# Substitutions in a nanobody against a response regulator

Target, a response regulator: MAEQKIILIVDDDYELSDGIRAVLETHGHKVLQARDGQQGQNLIYQQRPDLVILDMMMPRKGGYPVLEHFRDKKDAPPIIMITANEGSRHKAYAEYLGVIDYIRKPFAMERLLEAVERGLNPVQPADEAAPKSEKKS

Starting nanobody, numbered sequentially: QVQLQESGGGLVQPGGSLRLSCAASGSKYYLFEMGWYRQVPGKERELVATILFNGHTDFADSARGRFTISRGNAKNTVYLQMNNLKPEDTAVYYCWSELSIVNGEYTWGQGTQVTVSS

Predicted complex (target, then binder):
Amino acid sequence: MAEQKIILIVDDDYELSDGIRAVLETHGHKVLQARDGQQGQNLIYQQRPDLVILDMMMPRKGGYPVLEHFRDKKDAPPIIMITANEGSRHKAYAEYLGVIDYIRKPFAMERLLEAVERGLNPVQPADEAAPKSEKKS
Amino acid sequence: QVQLQESGGGLVQPGGSLRLSCAASGSKYYLFEMGWYRQVPGKERELVATILFNGHTDFADSARGRFTISRGNAKNTVYLQMNNLKPEDTAVYYCWSELSIVNGEYTWGQGTQVTVSS
Repeated sequence: MAEQKIILIVDDDYELSDGIRAVLETHGHKVLQARDGQQGQNLIYQQRPDLVILDMMMPRKGGYPVLEHFRDKKDAPPIIMITANEGSRHKAYAEYLGVIDYIRKPFAMERLLEAVERGLNPVQPADEAAPKSEKKS
Repeated sequence: QVQLQESGGGLVQPGGSLRLSCAASGSKYYLFEMGWYRQVPGKERELVATILFNGHTDFADSARGRFTISRGNAKNTVYLQMNNLKPEDTAVYYCWSELSIVNGEYTWGQGTQVTVSS
């Protein structure tokens, strides 16, 4: 039996969140749902999900404060960001904060599933700390 | 909290070169974006060059081709190499860093004077 994984969806869009949950449950995963960044952050601590799908724009506490909070936490789960935002600087900032993938809405569910499987089954650990493309002088 | 310290300004003849340095303190992370703006008295500060944490650079048209921006070996140190300087490059040059794009957080250094004059 494949081990059941716990995936947390943090998104205030109930239709999208429920749609994602249904697909992930079909793949054998347990799904938790949160409506804003603070609830999402609390569930990460309380339930220790194996992966988080995080929306950027939510009321009260959005996705970036959650990313900033977990940036240097040793036990932080892998985080996939989903967003309607098209700006390349927002994508660069999410990458700077350590997301494993950044997916624009609207997205094909296959695109999200591929990212989820990568997050649950990492091929190679990333190296530590330094900016990924910084030139050594 | 984050503090930027510039150095390398001075007087130079037209056609000459200067290298500006900026070092940041007060951050345990590499900063997202660092760079330079410049200001001529009576005008607004204008972009000169920036560099992102991942090495991508951007330049104002007036600097493109004459200036380069790079990161140093020390964390959060950047250089602006200015070549073929012209009198219109005379300004106070400010190191700048964006700390968070979603919160609009950024900071400035105190500035260093560059004067290009015969």

Every structure and binding effect described here is computed rather than measured.

## Step 1: E33T + F53G

Might the E33T + F53G variant be expected to bind the target more poorly?

Prediction: Yes, much poorer binding is expected. In the starting binder, Glu33 (CDR1) forms a salt bridge with target Arg89, and Phe53 (CDR2) rests against target Ala92, Glu95 and Tyr96. The variant has no reliable placement, plausibly because it loses the charge, the ring or both. The starting design remains the parent sequence.

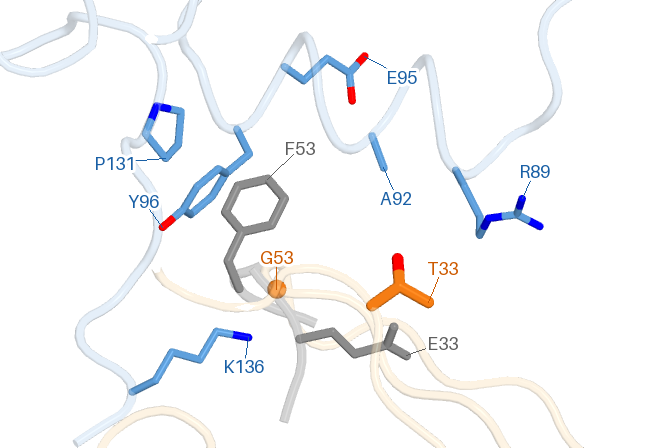
E33T and F53G, with old side chains gray, new ones orange and target residues, including Arg89 and Tyr96, blue. Throughout, dashed lines are the polar contacts of just the one model drawn; the text goes by what most predictions agree on, which may be fewer bonds.

## Step 2: N54D + L99I

How should N54D + L99I affect complex formation?

Prediction: Complex formation is disfavoured. Binder Asn54 only grazes target Ser133, whereas Asp54 lies near target Glu95 and may repel it. Binder position 99 brushes target Tyr93 either way. Elsewhere, binder Tyr29 loses its hydrogen bond to target Asp72.

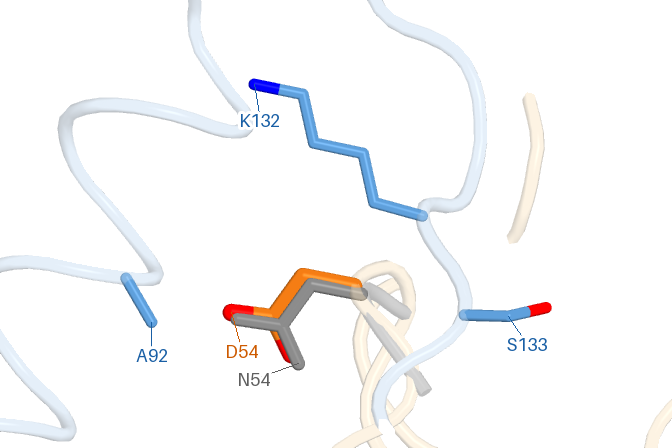
N54D with target Ala92, Lys132 and Ser133.

## Step 3: Y30V + F32V

Is predicted binding preserved in the Y30V + F32V variant?

Prediction: No, it is greatly reduced. In the parent sequence, both residues hydrogen-bond through the backbone to target Tyr96. Binder Tyr30 also meets target Pro131, while binder Phe32 lies against the target's helical Ala92, Tyr93 and Tyr96. The variant cannot be placed with confidence, and valine may be too short to replace these rings.

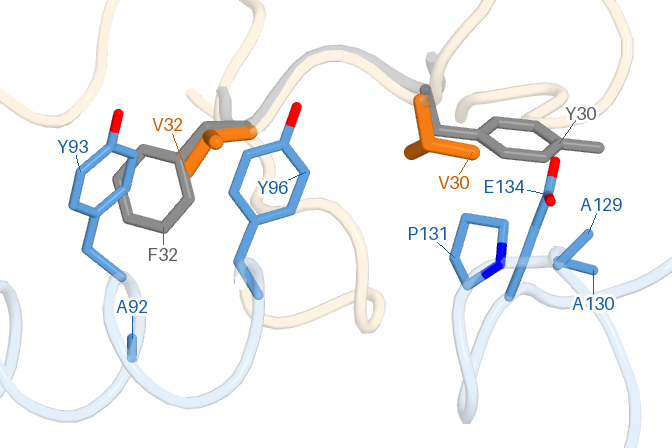
Y30V and F32V overlaid on the parent pose, with target Tyr93, Tyr96 and Pro131.

## Step 4: I101D + V102F

What does I101D + V102F do to computed affinity?

Prediction: Affinity decreases sharply. In the binder's CDR3, Ile101 sits against target Arg89 and Tyr93, and Val102 against target Tyr64. No dependable pose emerges for the variant. Aspartate may be costly to bury even near an arginine, and phenylalanine may be too bulky.

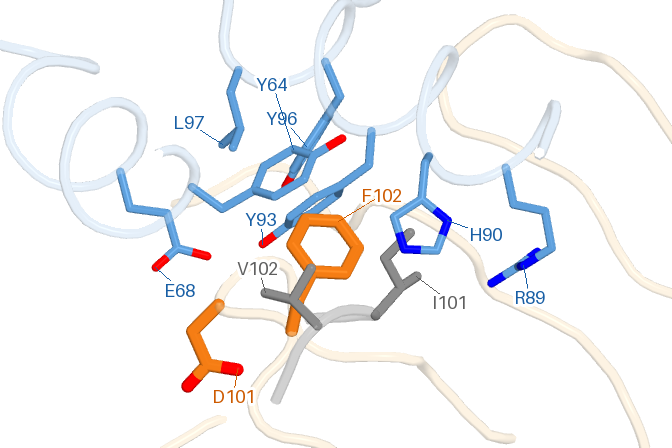
I101D and V102F overlaid on the parent pose, with target Tyr64, Arg89 and Tyr93.

## Step 5: Y30A + V102I

Is Y30A + V102I expected to be favourable or unfavourable for binding?

Prediction: Favourable. Binder Ala30 gives up the contact with target Pro131 but keeps the backbone hydrogen bond to target Tyr96. Binder Ile102, one carbon larger than valine, reaches target Tyr93 as well as Tyr64. This extra nonpolar contact may help, but the pose also shifts, and neither substitution is tested alone. The variant becomes the parent sequence.

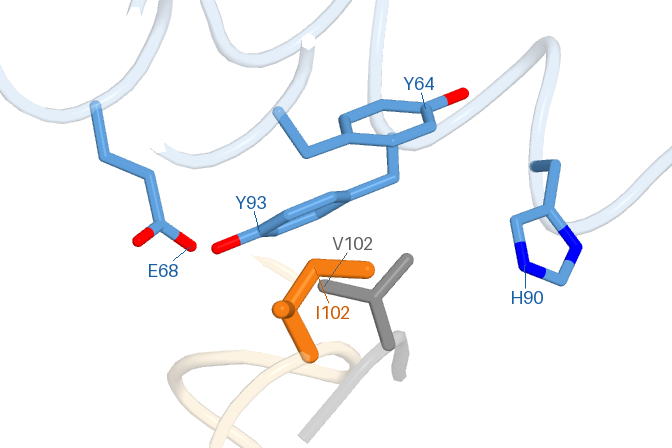
V102I with target Tyr64, Glu68, His90 and Tyr93.

## Step 6: F32Y + I102Y

Might the F32Y + I102Y variant be expected to bind more poorly?

Prediction: Yes, far more poorly. Binder Phe32 and Ile102 both lean on target Tyr93 in the parent sequence, and the variant's placement is uncertain. An added hydroxyl at 32 or a large ring at 102 could crowd this shared patch.

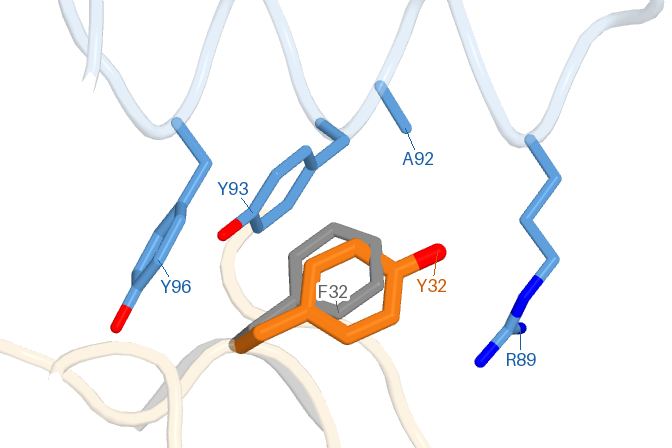
F32Y overlaid on the parent pose, with target Ala92, Tyr93 and Tyr96.

## Step 7: F32M + S100N

How should F32M + S100N affect complex formation?

Prediction: Complex formation is strongly disfavoured. In the parent sequence, Ser100 hydrogen-bonds to target Glu68 and Tyr93. The variant yields no trustworthy pose. Asparagine may be too long for those bonds, and flexible methionine may fit target Tyr93 and Tyr96 less well than a flat ring does.

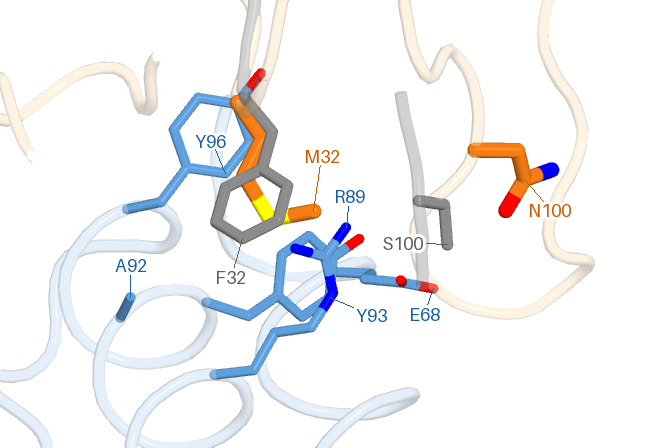
F32M and S100N overlaid on the parent pose, with target Glu68, Tyr93 and Tyr96.

## Step 8: Y29K + F32S

Is modelled binding preserved with Y29K + F32S?

Prediction: No, it falls steeply. Binder Tyr29 lies against target Arg71 and Asp72 and hydrogen-bonds to the latter. The variant cannot be positioned reliably. Lysine could bring a positive charge beside that arginine, while serine removes the ring covering target Ala92, Tyr93 and Tyr96.

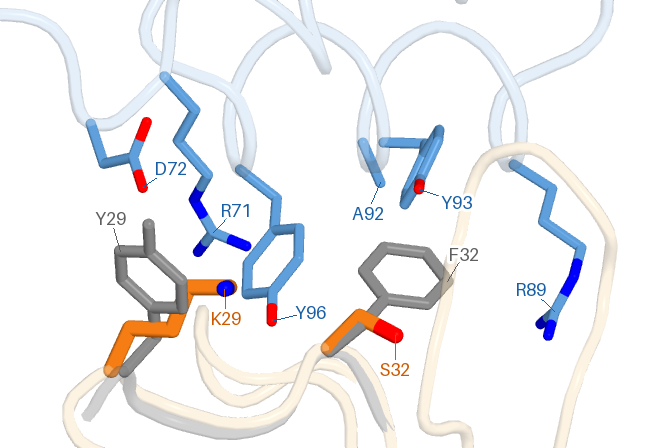
Y29K and F32S overlaid on the parent pose, with target Arg71, Asp72 and Tyr96.

## Step 9: Y29L + I101V

What does Y29L + I101V do to predicted affinity?

Prediction: Affinity decreases greatly. Binder Leu29 still meets target Arg71 but loses the packing and hydrogen bond with target Asp72, whose salt bridge to binder Lys28 also disappears. Binder Val101 keeps target Tyr93 but no longer reaches Arg89 or His90. Hydrophobic character alone seems insufficient when side chains shrink.

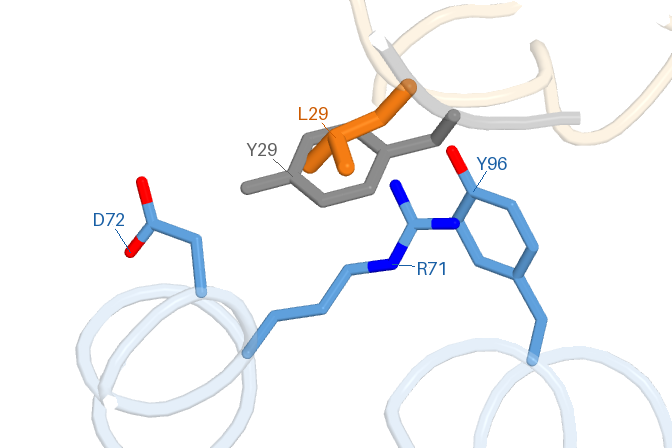
Y29L with target Arg71, Asp72 and Tyr96.

## Step 10: F53L + S100D

Is binding expected to be lost with F53L + S100D?

Prediction: Yes, binding declines severely. In the parent sequence, Phe53 rests on target Glu95 and Tyr96, and Ser100 bonds to target Glu68 and Tyr93. The variant's contacts are uncertain, but leucine offers less surface, and aspartate may repel target Glu68.

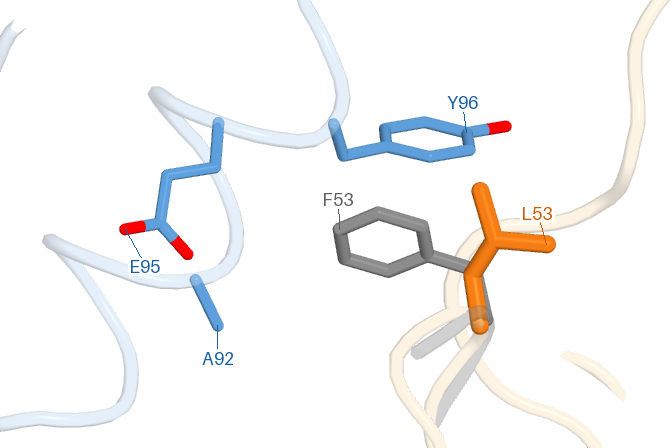
F53L overlaid on the parent pose, with target Ala92, Glu95 and Tyr96.

## Step 11: F32Y + I101G

Should F32Y + I101G be favourable or unfavourable for binding?

Prediction: Highly unfavourable. Glycine removes the binder side chain that meets target Arg89, His90 and Tyr93, and may loosen CDR3. Tyrosine adds a polar group to the ring facing target Ala92, Tyr93 and Tyr96. Either could explain why no convincing pose is found.

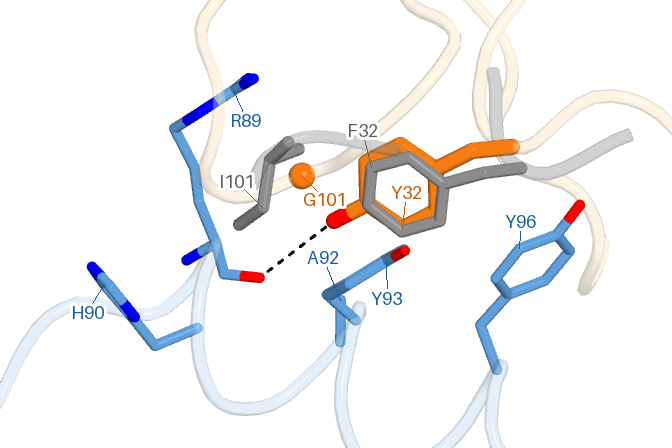
F32Y and I101G with target Arg89, His90, Tyr93 and Tyr96.

## Step 12: S100D + I102V

Is computed binding lost with S100D + I102V?

Prediction: Yes, it drops sharply. The variant has no dependable placement. Charged aspartate cannot donate a hydrogen bond to target Glu68 as serine can, and valine may forfeit isoleucine's reach to target Tyr93. Since the starting binder accommodates Val102, S100D is the likelier cause, though it is not isolated.

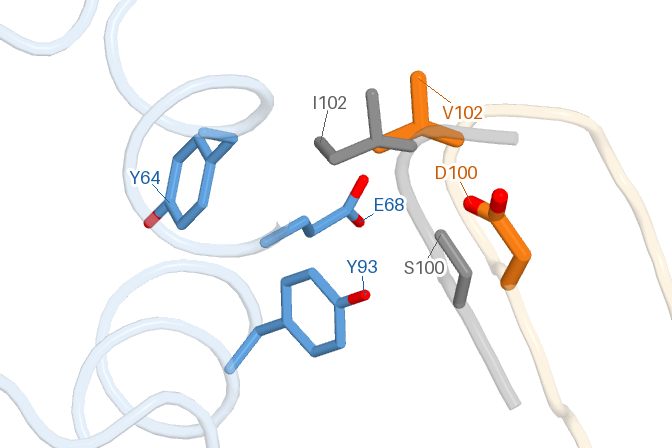
S100D and I102V overlaid on the parent pose, with target Tyr64, Glu68 and Tyr93.

## Step 13: A30Y + L31P

Might the A30Y + L31P variant be expected to bind more poorly?

Prediction: No; it should bind better. The restored binder Tyr30 keeps the backbone hydrogen bond to target Tyr96 and now also lies against that residue. Binder position 31 only skims it, as leucine or proline. Proline may steady CDR1 and help position the ring, but their contributions cannot be separated. The variant becomes the parent sequence.

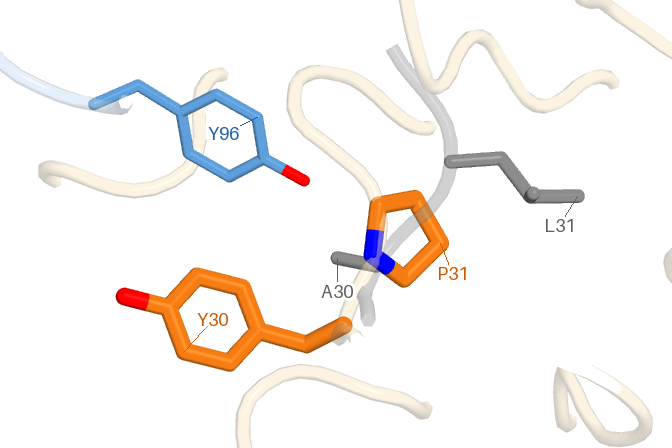
A30Y and L31P with target Tyr96.

## Step 14: K28S + F32Y

How should K28S + F32Y affect complex formation?

Prediction: Complex formation is heavily disfavoured. Serine cannot replace binder Lys28 in its salt bridge with target Asp72, and the variant's pose is unresolved. F32Y again accompanies a large loss, suggesting that its hydroxyl fits poorly against the target helix, although it never appears alone.

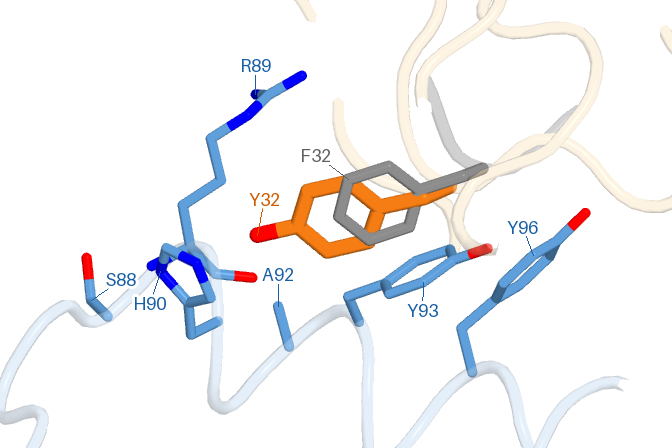
F32Y overlaid on the parent pose, with target Arg89, Ala92, Tyr93 and Tyr96.

## Step 15: Y29F + S100A

Is predicted binding preserved with Y29F + S100A?

Prediction: No, it is much reduced. Each substitution removes a hydroxyl. Binder Phe29 still rests on target Arg71 and Asp72 but loses the hydrogen bond, while binder Ala100 merely grazes target Glu68 and Tyr93. Binder Ile101 also loses contact with target His90. At least one of these hydroxyls appears important.

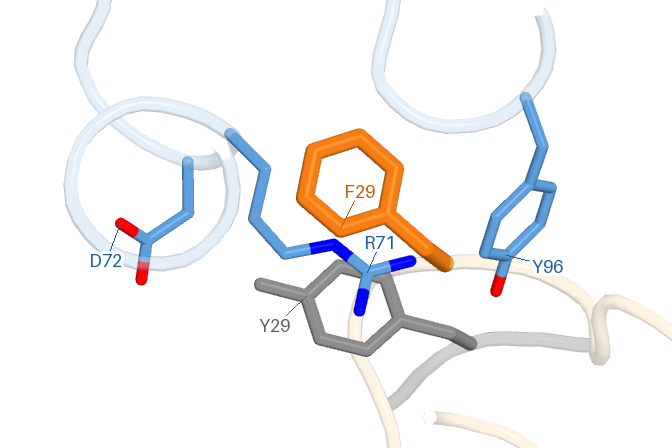
Y29F with target Arg71, Asp72 and Tyr96.

## The final design: L31P + V102I

The best design comes from step 13 and is predicted to bind far better than the start. With Tyr30 restored, it carries only L31P + V102I.

Final sequence: QVQLQESGGGLVQPGGSLRLSCAASGSKYYPFEMGWYRQVPGKERELVATILFNGHTDFADSARGRFTISRGNAKNTVYLQMNNLKPEDTAVYYCWSELSIINGEYTWGQGTQVTVSS

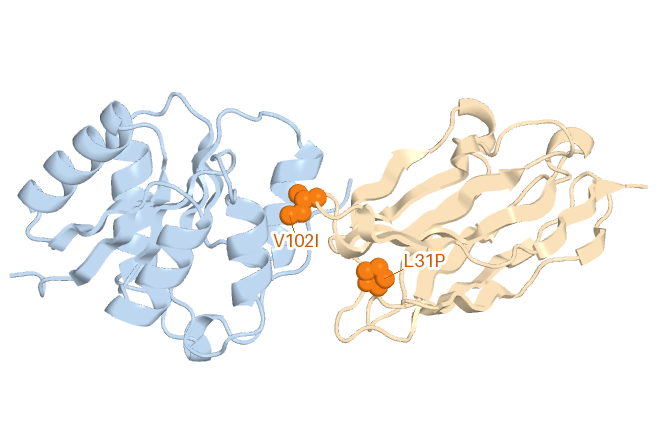
The final complex, with the target pale blue, the binder pale orange and the L31P and V102I side chains as orange spheres.

## What this target wants from a binder

The predictions favour aromatic rings at binder positions 32 and 53, against the target helix spanning Ala92 to Tyr96, and isoleucines at 101 and 102, against target Arg89, His90, Tyr93 and Tyr64. Binder position 30 bonds through its backbone and tolerates alanine, although Tyr30 with Pro31 fares better.

Around this core, they favour hydroxyls at binder Tyr29, for target Asp72, and binder Ser100, for target Glu68 and Tyr93. Binder Asn103 also hydrogen-bonds to target Glu68. Charges pair up as well: binder Lys28 with target Asp72, and binder Glu33 and Glu98 with target Arg89.

Because substitutions come in pairs, advice on single positions is inferred. The predictions argue against replacing binder Phe32, shrinking 53 or 101, placing a ring at 102, removing those hydroxyls or charges, or adding aspartate near target Glu68 or Glu95.